# Side-chain swaps in a minibinder against the MurR SIS domain

The binder covered a largely nonpolar helical surface and a neighbouring strand on the SIS domain of the Escherichia coli transcriptional regulator MurR, with polar and charged residues around the rim. All structures and binding effects described here were computed, and however reasonable they seem, they remain predictions.

Target sequence: IIEVISKAPFIQITGLGGSALVGRDLSFKLMKIGYRVACEADTHVQATVSQALKKGDVQIAISYSGSKKEIVLCAEAARKQGATVIAITSLTDSPLRRLAHFTLDTVSGETEWRSSSMSTRTAQNSVTDLLFVGLVQLNDV

Starting minibinder, 69 residues: SNPMDDAFKMSSTIALAQLYKQSGPPTLSEDRTVRAIRRIGRRHGASDDATDEVVRAFRDFVARWRASQ

The two are predicted to dock like this:
Amino acid sequence: IIEVISKAPFIQITGLGGSALVGRDLSFKLMKIGYRVACEADTHVQATVSQALKKGDVQIAISYSGSKKEIVLCAEAARKQGATVIAITSLTDSPLRRLAHFTLDTVSGETEWRSSSMSTRTAQNSVTDLLFVGLVQLNDV
Amino acid sequence: SNPMDDAFKMSSTIALAQLYKQSGPPTLSEDRTVRAIRRIGRRHGASDDATDEVVRAFRDFVARWRASQ
Repeated sequence: IIEVISKAPFIQITGLGGSALVGRDLSFKLMKIGYRVACEADTHVQATVSQALKKGDVQIAISYSGSKKEIVLCAEAARKQGATVIAITSLTDSPLRRLAHFTLDTVSGETEWRSSSMSTRTAQNSVTDLLFVGLVQLNDV
Repeated sequence: SNPMDDAFKMSSTIALAQLYKQSGPPTLSEDRTVRAIRRIGRRHGASDDATDEVVRAFRDFVARWRASQ
């Protein structure tokens, strides 16, 4: 996964609500180490950027359920354009998981049926922080 | 069974395996990665016990990877 991202000419990060905040934080970190990254808050702009992706580009889609229609549509568009889709999502089968070339699994704890947004955000931020550490260390070769 | 500890512990352990599955862990970075895990745990309010479990799992992964080479 790290190597695929490191070779991408352009990276799009998608997400809604709390996942958009996780994506914004990751986008800023990646930009600071030299990546070309888009992380748009508006779902219509996210869809437009997804349709403009090219072969070799990477989309990092952040959705715990993997069923958010707007995120799934962005991932479908990315695949149609030949971009690589990396999903940061739960272990549950989902449209996003089925579309992704790679997954980074998140677990928000046992039986999170009331959607503890804090647990989900902790899971997502832990994964994105570890991804960032891996990219930093790769660049330190 | 703290849900925040479980979220950090389980997600981090799985992600480390997924991130390094093909390339293997960086040869000079095991200890730097451990320090990063501890920093991330503190940043997100994970207990020292949860963080120690992730560190142990990561060191075991590194050891198994080295043995398979």

The binder's first helix ran from target M118 past D105 and V107 to I2. A loop led into its second helix, which lay along target D129, V133 and Q137. Each trial altered the best design so far and was compared with it.

## The two helices and their connecting loop

Trial 1, L19→F + Y20→T + I40→R, underperformed the start by a wide margin in silico. Binder L19 had filled a nonpolar patch formed by target I1, I2, L104, L130 and L131. Binder Y20 had rested on target I2, and binder I40 on target D129 and L130. The variant could not be placed reliably, so disrupted hydrophobic packing was only an inference.

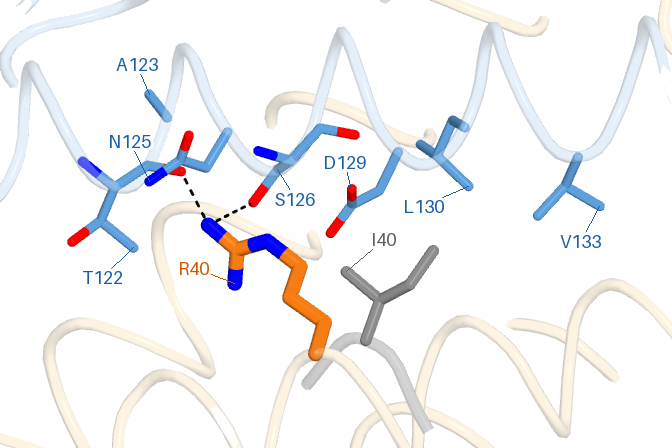
I40→R near target S126, D129 and L130, with the old side chain gray, the new one orange and target residues blue. Throughout, dashed lines are the polar contacts of just the one model drawn; the text counts only contacts that most of the models share.

In trial 2, P26→R slightly outperformed the start in silico and was carried forward. The loop proline had grazed target Q137, and the arginine only brushed target V141, but binder T27 gained contact with target I2. Removing the rigid proline may have let the loop settle differently.

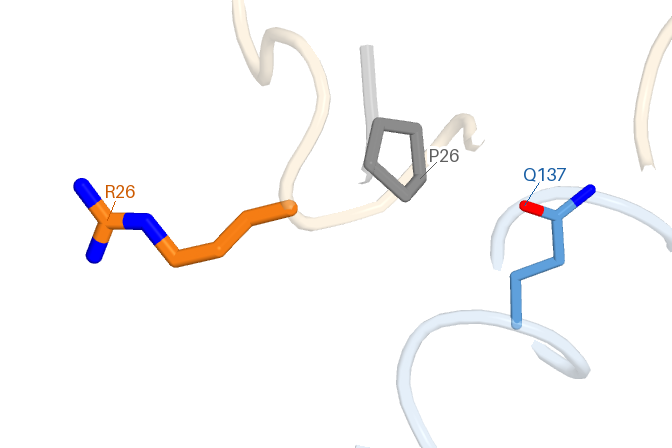
P26→R beside target Q137.

M4→E, in trial 3, ran about level with the best design so far in silico and was not kept. Methionine had lain against target M118, S119 and T122. Glutamate retained the M118 contact and hydrogen-bonded to T122 and to both the backbone and side chain of S119. Binder R26 gained a salt bridge to target E3, but binder A7 and T27 lost packing, which perhaps offset the new bonds.

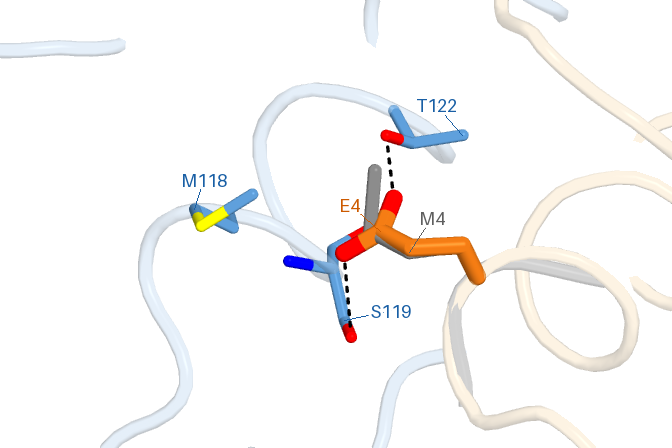
M4→E with target M118, S119 and T122.

Trial 4 combined M4→Y + L16→T + I37→M and underperformed heavily in silico. Tyrosine stayed against target M118 and T122 but lost S119. Threonine still met target L130, which binder position 37 only skimmed before and after. These modest changes did not explain so large a drop, although threonine offers less nonpolar surface than leucine and suits helices less well.

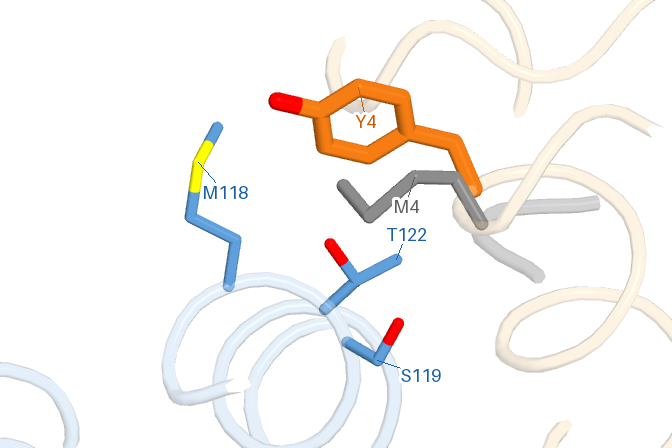
M4→Y with target M118, S119 and T122.

With R43→N, trial 5 made little difference in silico, and the swap was dropped. Arginine had formed salt bridges with target D25 and D129 while sitting near the like charge of target K29. Asparagine made no lasting contact, so attraction and repulsion may have been removed together. Binder R26 again paired with target E3.

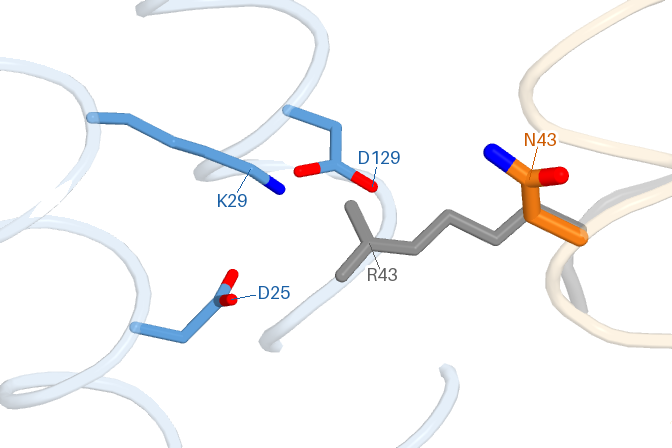
R43→N near target D25, K29 and D129.

## The target strand and the binder loop

Trial 6, S11→V + S12→V + Q18→N, greatly underperformed in silico. Binder S11 had hydrogen-bonded to the backbone of target V107, and binder Q18 to the backbone and side chain of target D105, while binder S12 had hardly reached the target. Valine lacks serine's hydroxyl and asparagine is shorter than glutamine, but no dependable complex emerged to show what mattered.

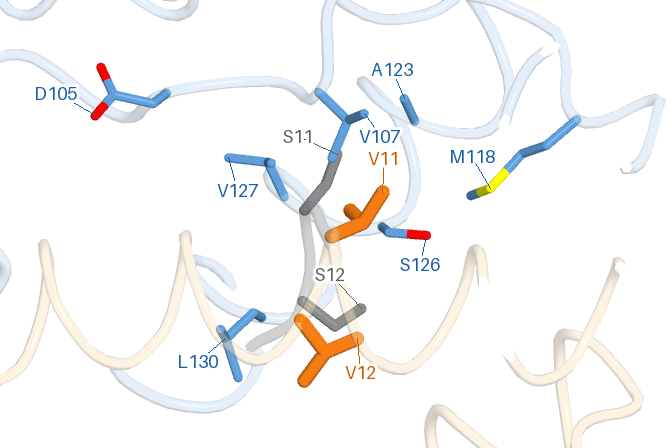
S11→V + S12→V near target V107, A123, S126 and L130.

Trial 7, M4→E + T27→A + L28→F, outperformed the best design so far in silico, and all three swaps were kept. Leucine had only grazed target G134 and Q137, whereas phenylalanine lay against I2, V133 and G134. Binder position 27 shifted from target I2 and L138 to G134, and binder S29 gained a hydrogen bond to target Q137. Glutamate repeated its earlier bonds.

Because M4→E alone had been neutral, the loop swaps probably contributed, though neither was isolated. A helical glycine such as target G134 leaves a shallow hollow, which an aromatic ring and a methyl group could plausibly cover.

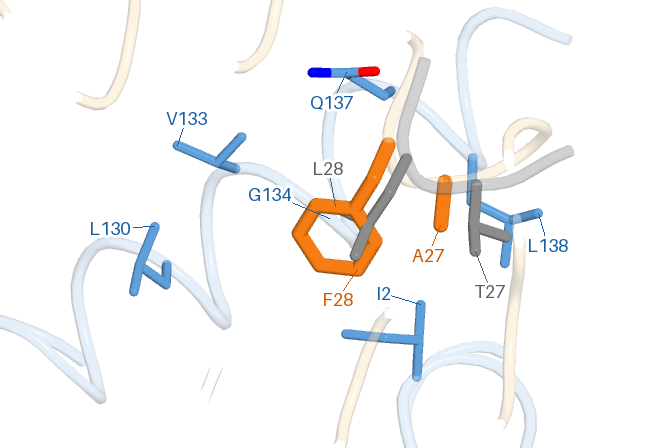
T27→A + L28→F with target I2, V133, G134 and Q137.

The single swap of trial 8, A27→Q, underperformed sharply in silico. Glutamine met target L138 instead of G134, and its loop neighbours lost contacts: binder R26 with target L138, binder F28 with target V133, and binder S29 with target Q137. The longer side chain seemed to displace the loop, suggesting that this position needed a small residue.

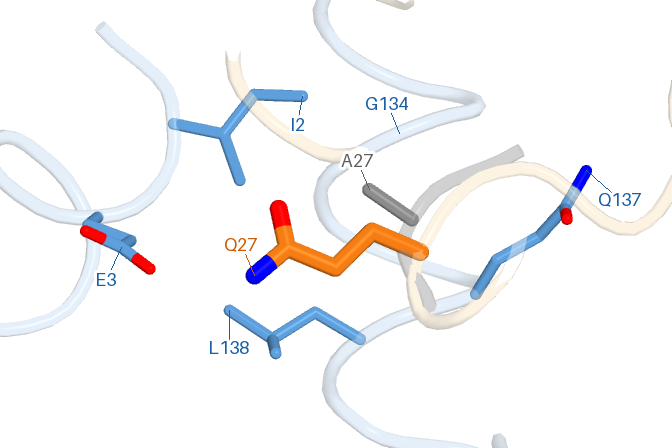
A27→Q near target G134, Q137 and L138.

In trial 9, S11→M + L19→I + F28→L also underperformed severely in silico. The swaps removed the hydroxyl that bonded to target V107, altered the branching against target L104 and L131, and took the ring away from target G134. All the new residues were nonpolar, so hydrophobicity alone appeared insufficient, but the binding arrangement was too uncertain to separate their effects.

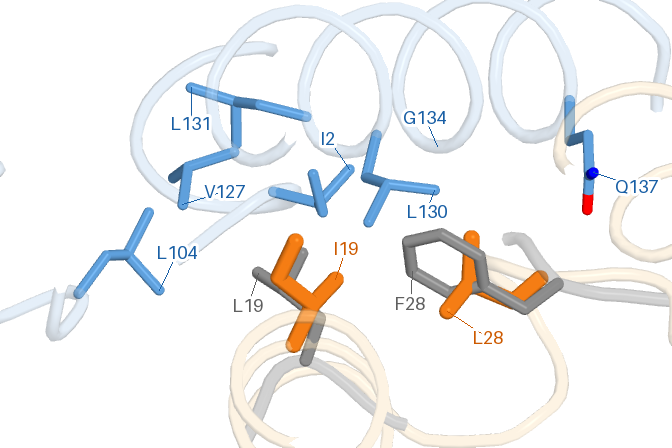
L19→I + F28→L with target I2, L104, L131 and G134.

P3→S + Q18→N + A27→Q, in trial 10, underperformed by a large margin in silico. Serine added a hydrogen bond to target S119, which proline had scarcely reached. Asparagine gave up glutamine's bonds to target T103 and D105 and its contact with L104. Binder Q27 again moved to target L138. Since A27→Q had been very costly alone, the effects of the other swaps remained unclear.

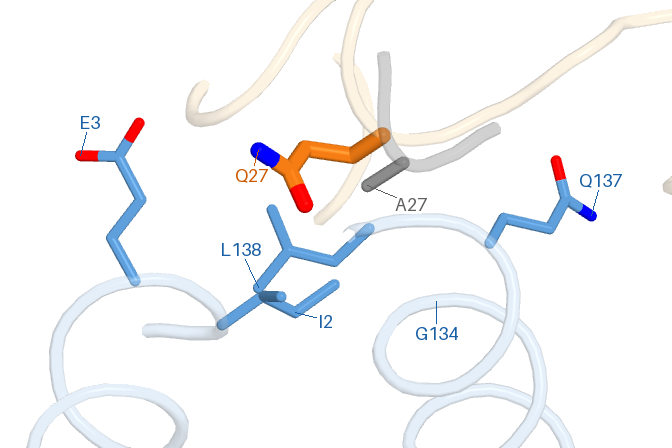
A27→Q with target I2, E3, G134 and L138.

## The polar rim and the middle of the first helix

Trial 11, E4→Q + M10→Q + H44→N, roughly matched the best design so far in silico and was not retained. Binder Q4 kept target M118 and T122 but lost the bonds to S119, and binder Q10 rested on target V107 as methionine had. Binder position 44 exchanged target N125 and D129 for T122. These positions appeared tolerant, at least in combination.

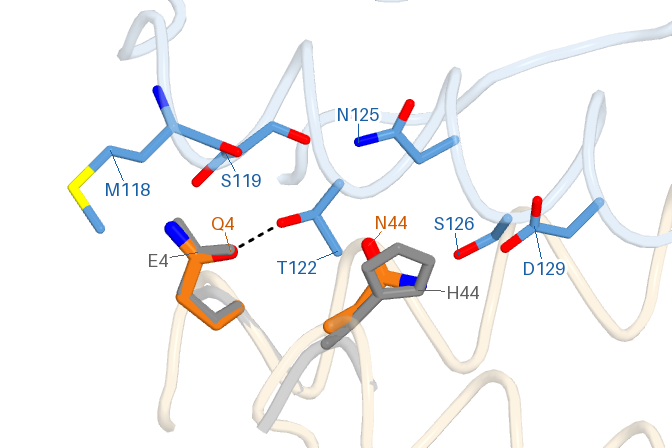
E4→Q + H44→N near target M118, S119, T122 and D129.

For trial 12, Q18→R + F28→Q + S29→T gave a design that strongly underperformed in silico. Arginine kept target L104 and the backbone bond to T103 but lost D105. Glutamine made no stable contact where the ring had been, and threonine touched target Q137 without serine's hydrogen bonds. A loosened loop was a plausible cause, although binder Q22 also lost its hold on target I1.

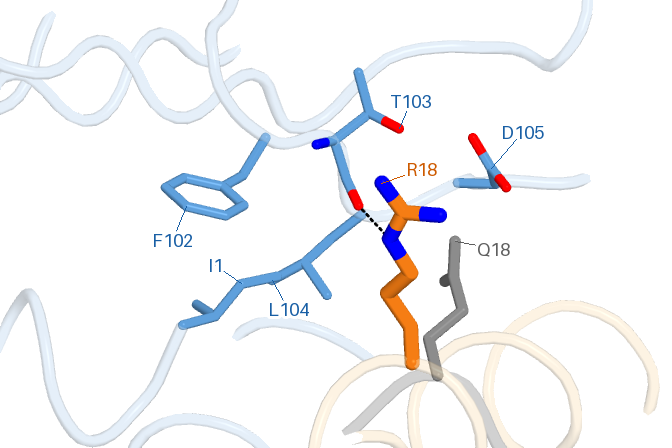
Q18→R beside target T103, L104 and D105.

S23→Q + S29→P + H44→Y left performance about unchanged in silico in trial 13, and none was kept. Glutamine traded a hydrogen bond to target E3 for contact with I2. Proline lay against target Q137 without bonding to it, but the backbone of binder A27 supplied a bond, possibly compensating. Tyrosine, like histidine, touched target N125 and bonded to D129.

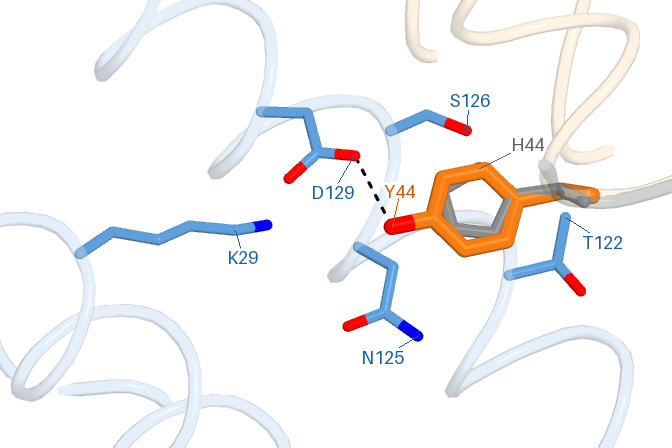
H44→Y near target N125 and D129.

In trial 14, Q18→K + H44→Q + R64→E outperformed the best design so far in silico and replaced it. Lysine hydrogen-bonded to the backbone and side chain of target T103, giving up L104 and D105. Binder Q44 lost histidine's bond to target D129 and only skimmed the surface. Binder position 64, on the third helix, had no persistent target contact in either form. The contacts did not explain the gain, and no swap could be credited alone.

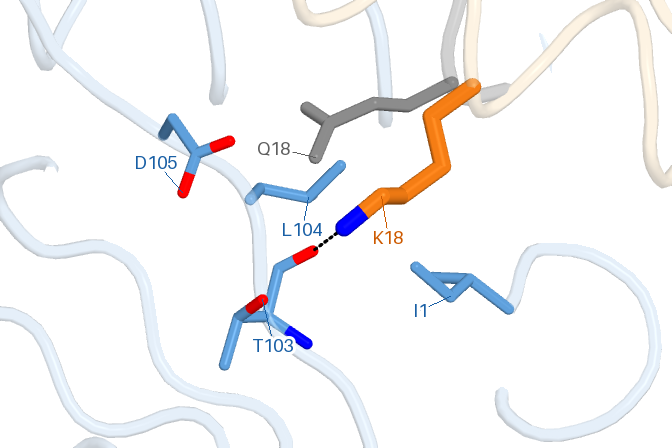
Q18→K beside target T103, L104 and D105.

Trial 15, F8→Y + S11→M + S12→W, underperformed drastically in silico. Tyrosine lost phenylalanine's faint contact with target T122 and S126, while tryptophan settled on target L130. Methionine spread across target D105, T106, V107, A123 and V127 but lacked serine's backbone bond. Binder E4 shifted from target M118 and S119 to R114, suggesting that the added bulk disturbed the seating of the helix.

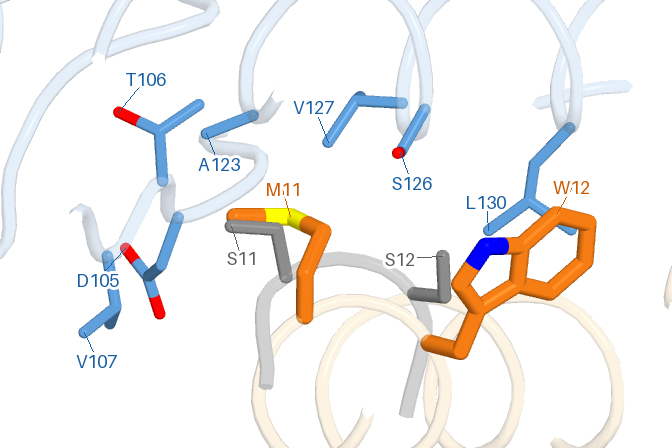
S11→M + S12→W with target V107, A123, V127 and L130.

## The whole interface

The best design overall came from trial 14 and far outperformed the start in silico. It carried M4→E + Q18→K + P26→R + T27→A + L28→F + H44→Q + R64→E, and its interface was predicted with confidence.

Final sequence: SNPEDDAFKMSSTIALAKLYKQSGPRAFSEDRTVRAIRRIGRRQGASDDATDEVVRAFRDFVAEWRASQ

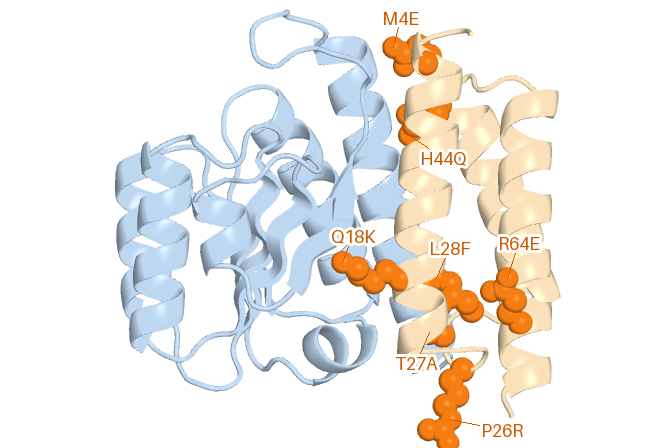
The final complex, with the target pale blue, the binder pale orange and side chains that differ from the start as orange spheres.

The predictions favored a nonpolar centre, with binder L16 and I40 on target L130 and binder L19 among target I2, L104 and L131, although these positions were only changed in combination. In the loop, they favored a small residue at binder position 27 and an aromatic ring at 28, both over target G134.

Around that centre, the favored designs had hydrogen bonds to the target backbone, from a small S11 to target V107 and from a long polar side chain, lysine or glutamine, at position 18 to target T103. Binder positions 4, 10, 43 and 44 accepted polar alternatives. The clearest thing to avoid was a long side chain such as glutamine at 27. Combinations that put larger nonpolar residues at 11, replaced L19 or removed the F28 ring were also consistently disfavored.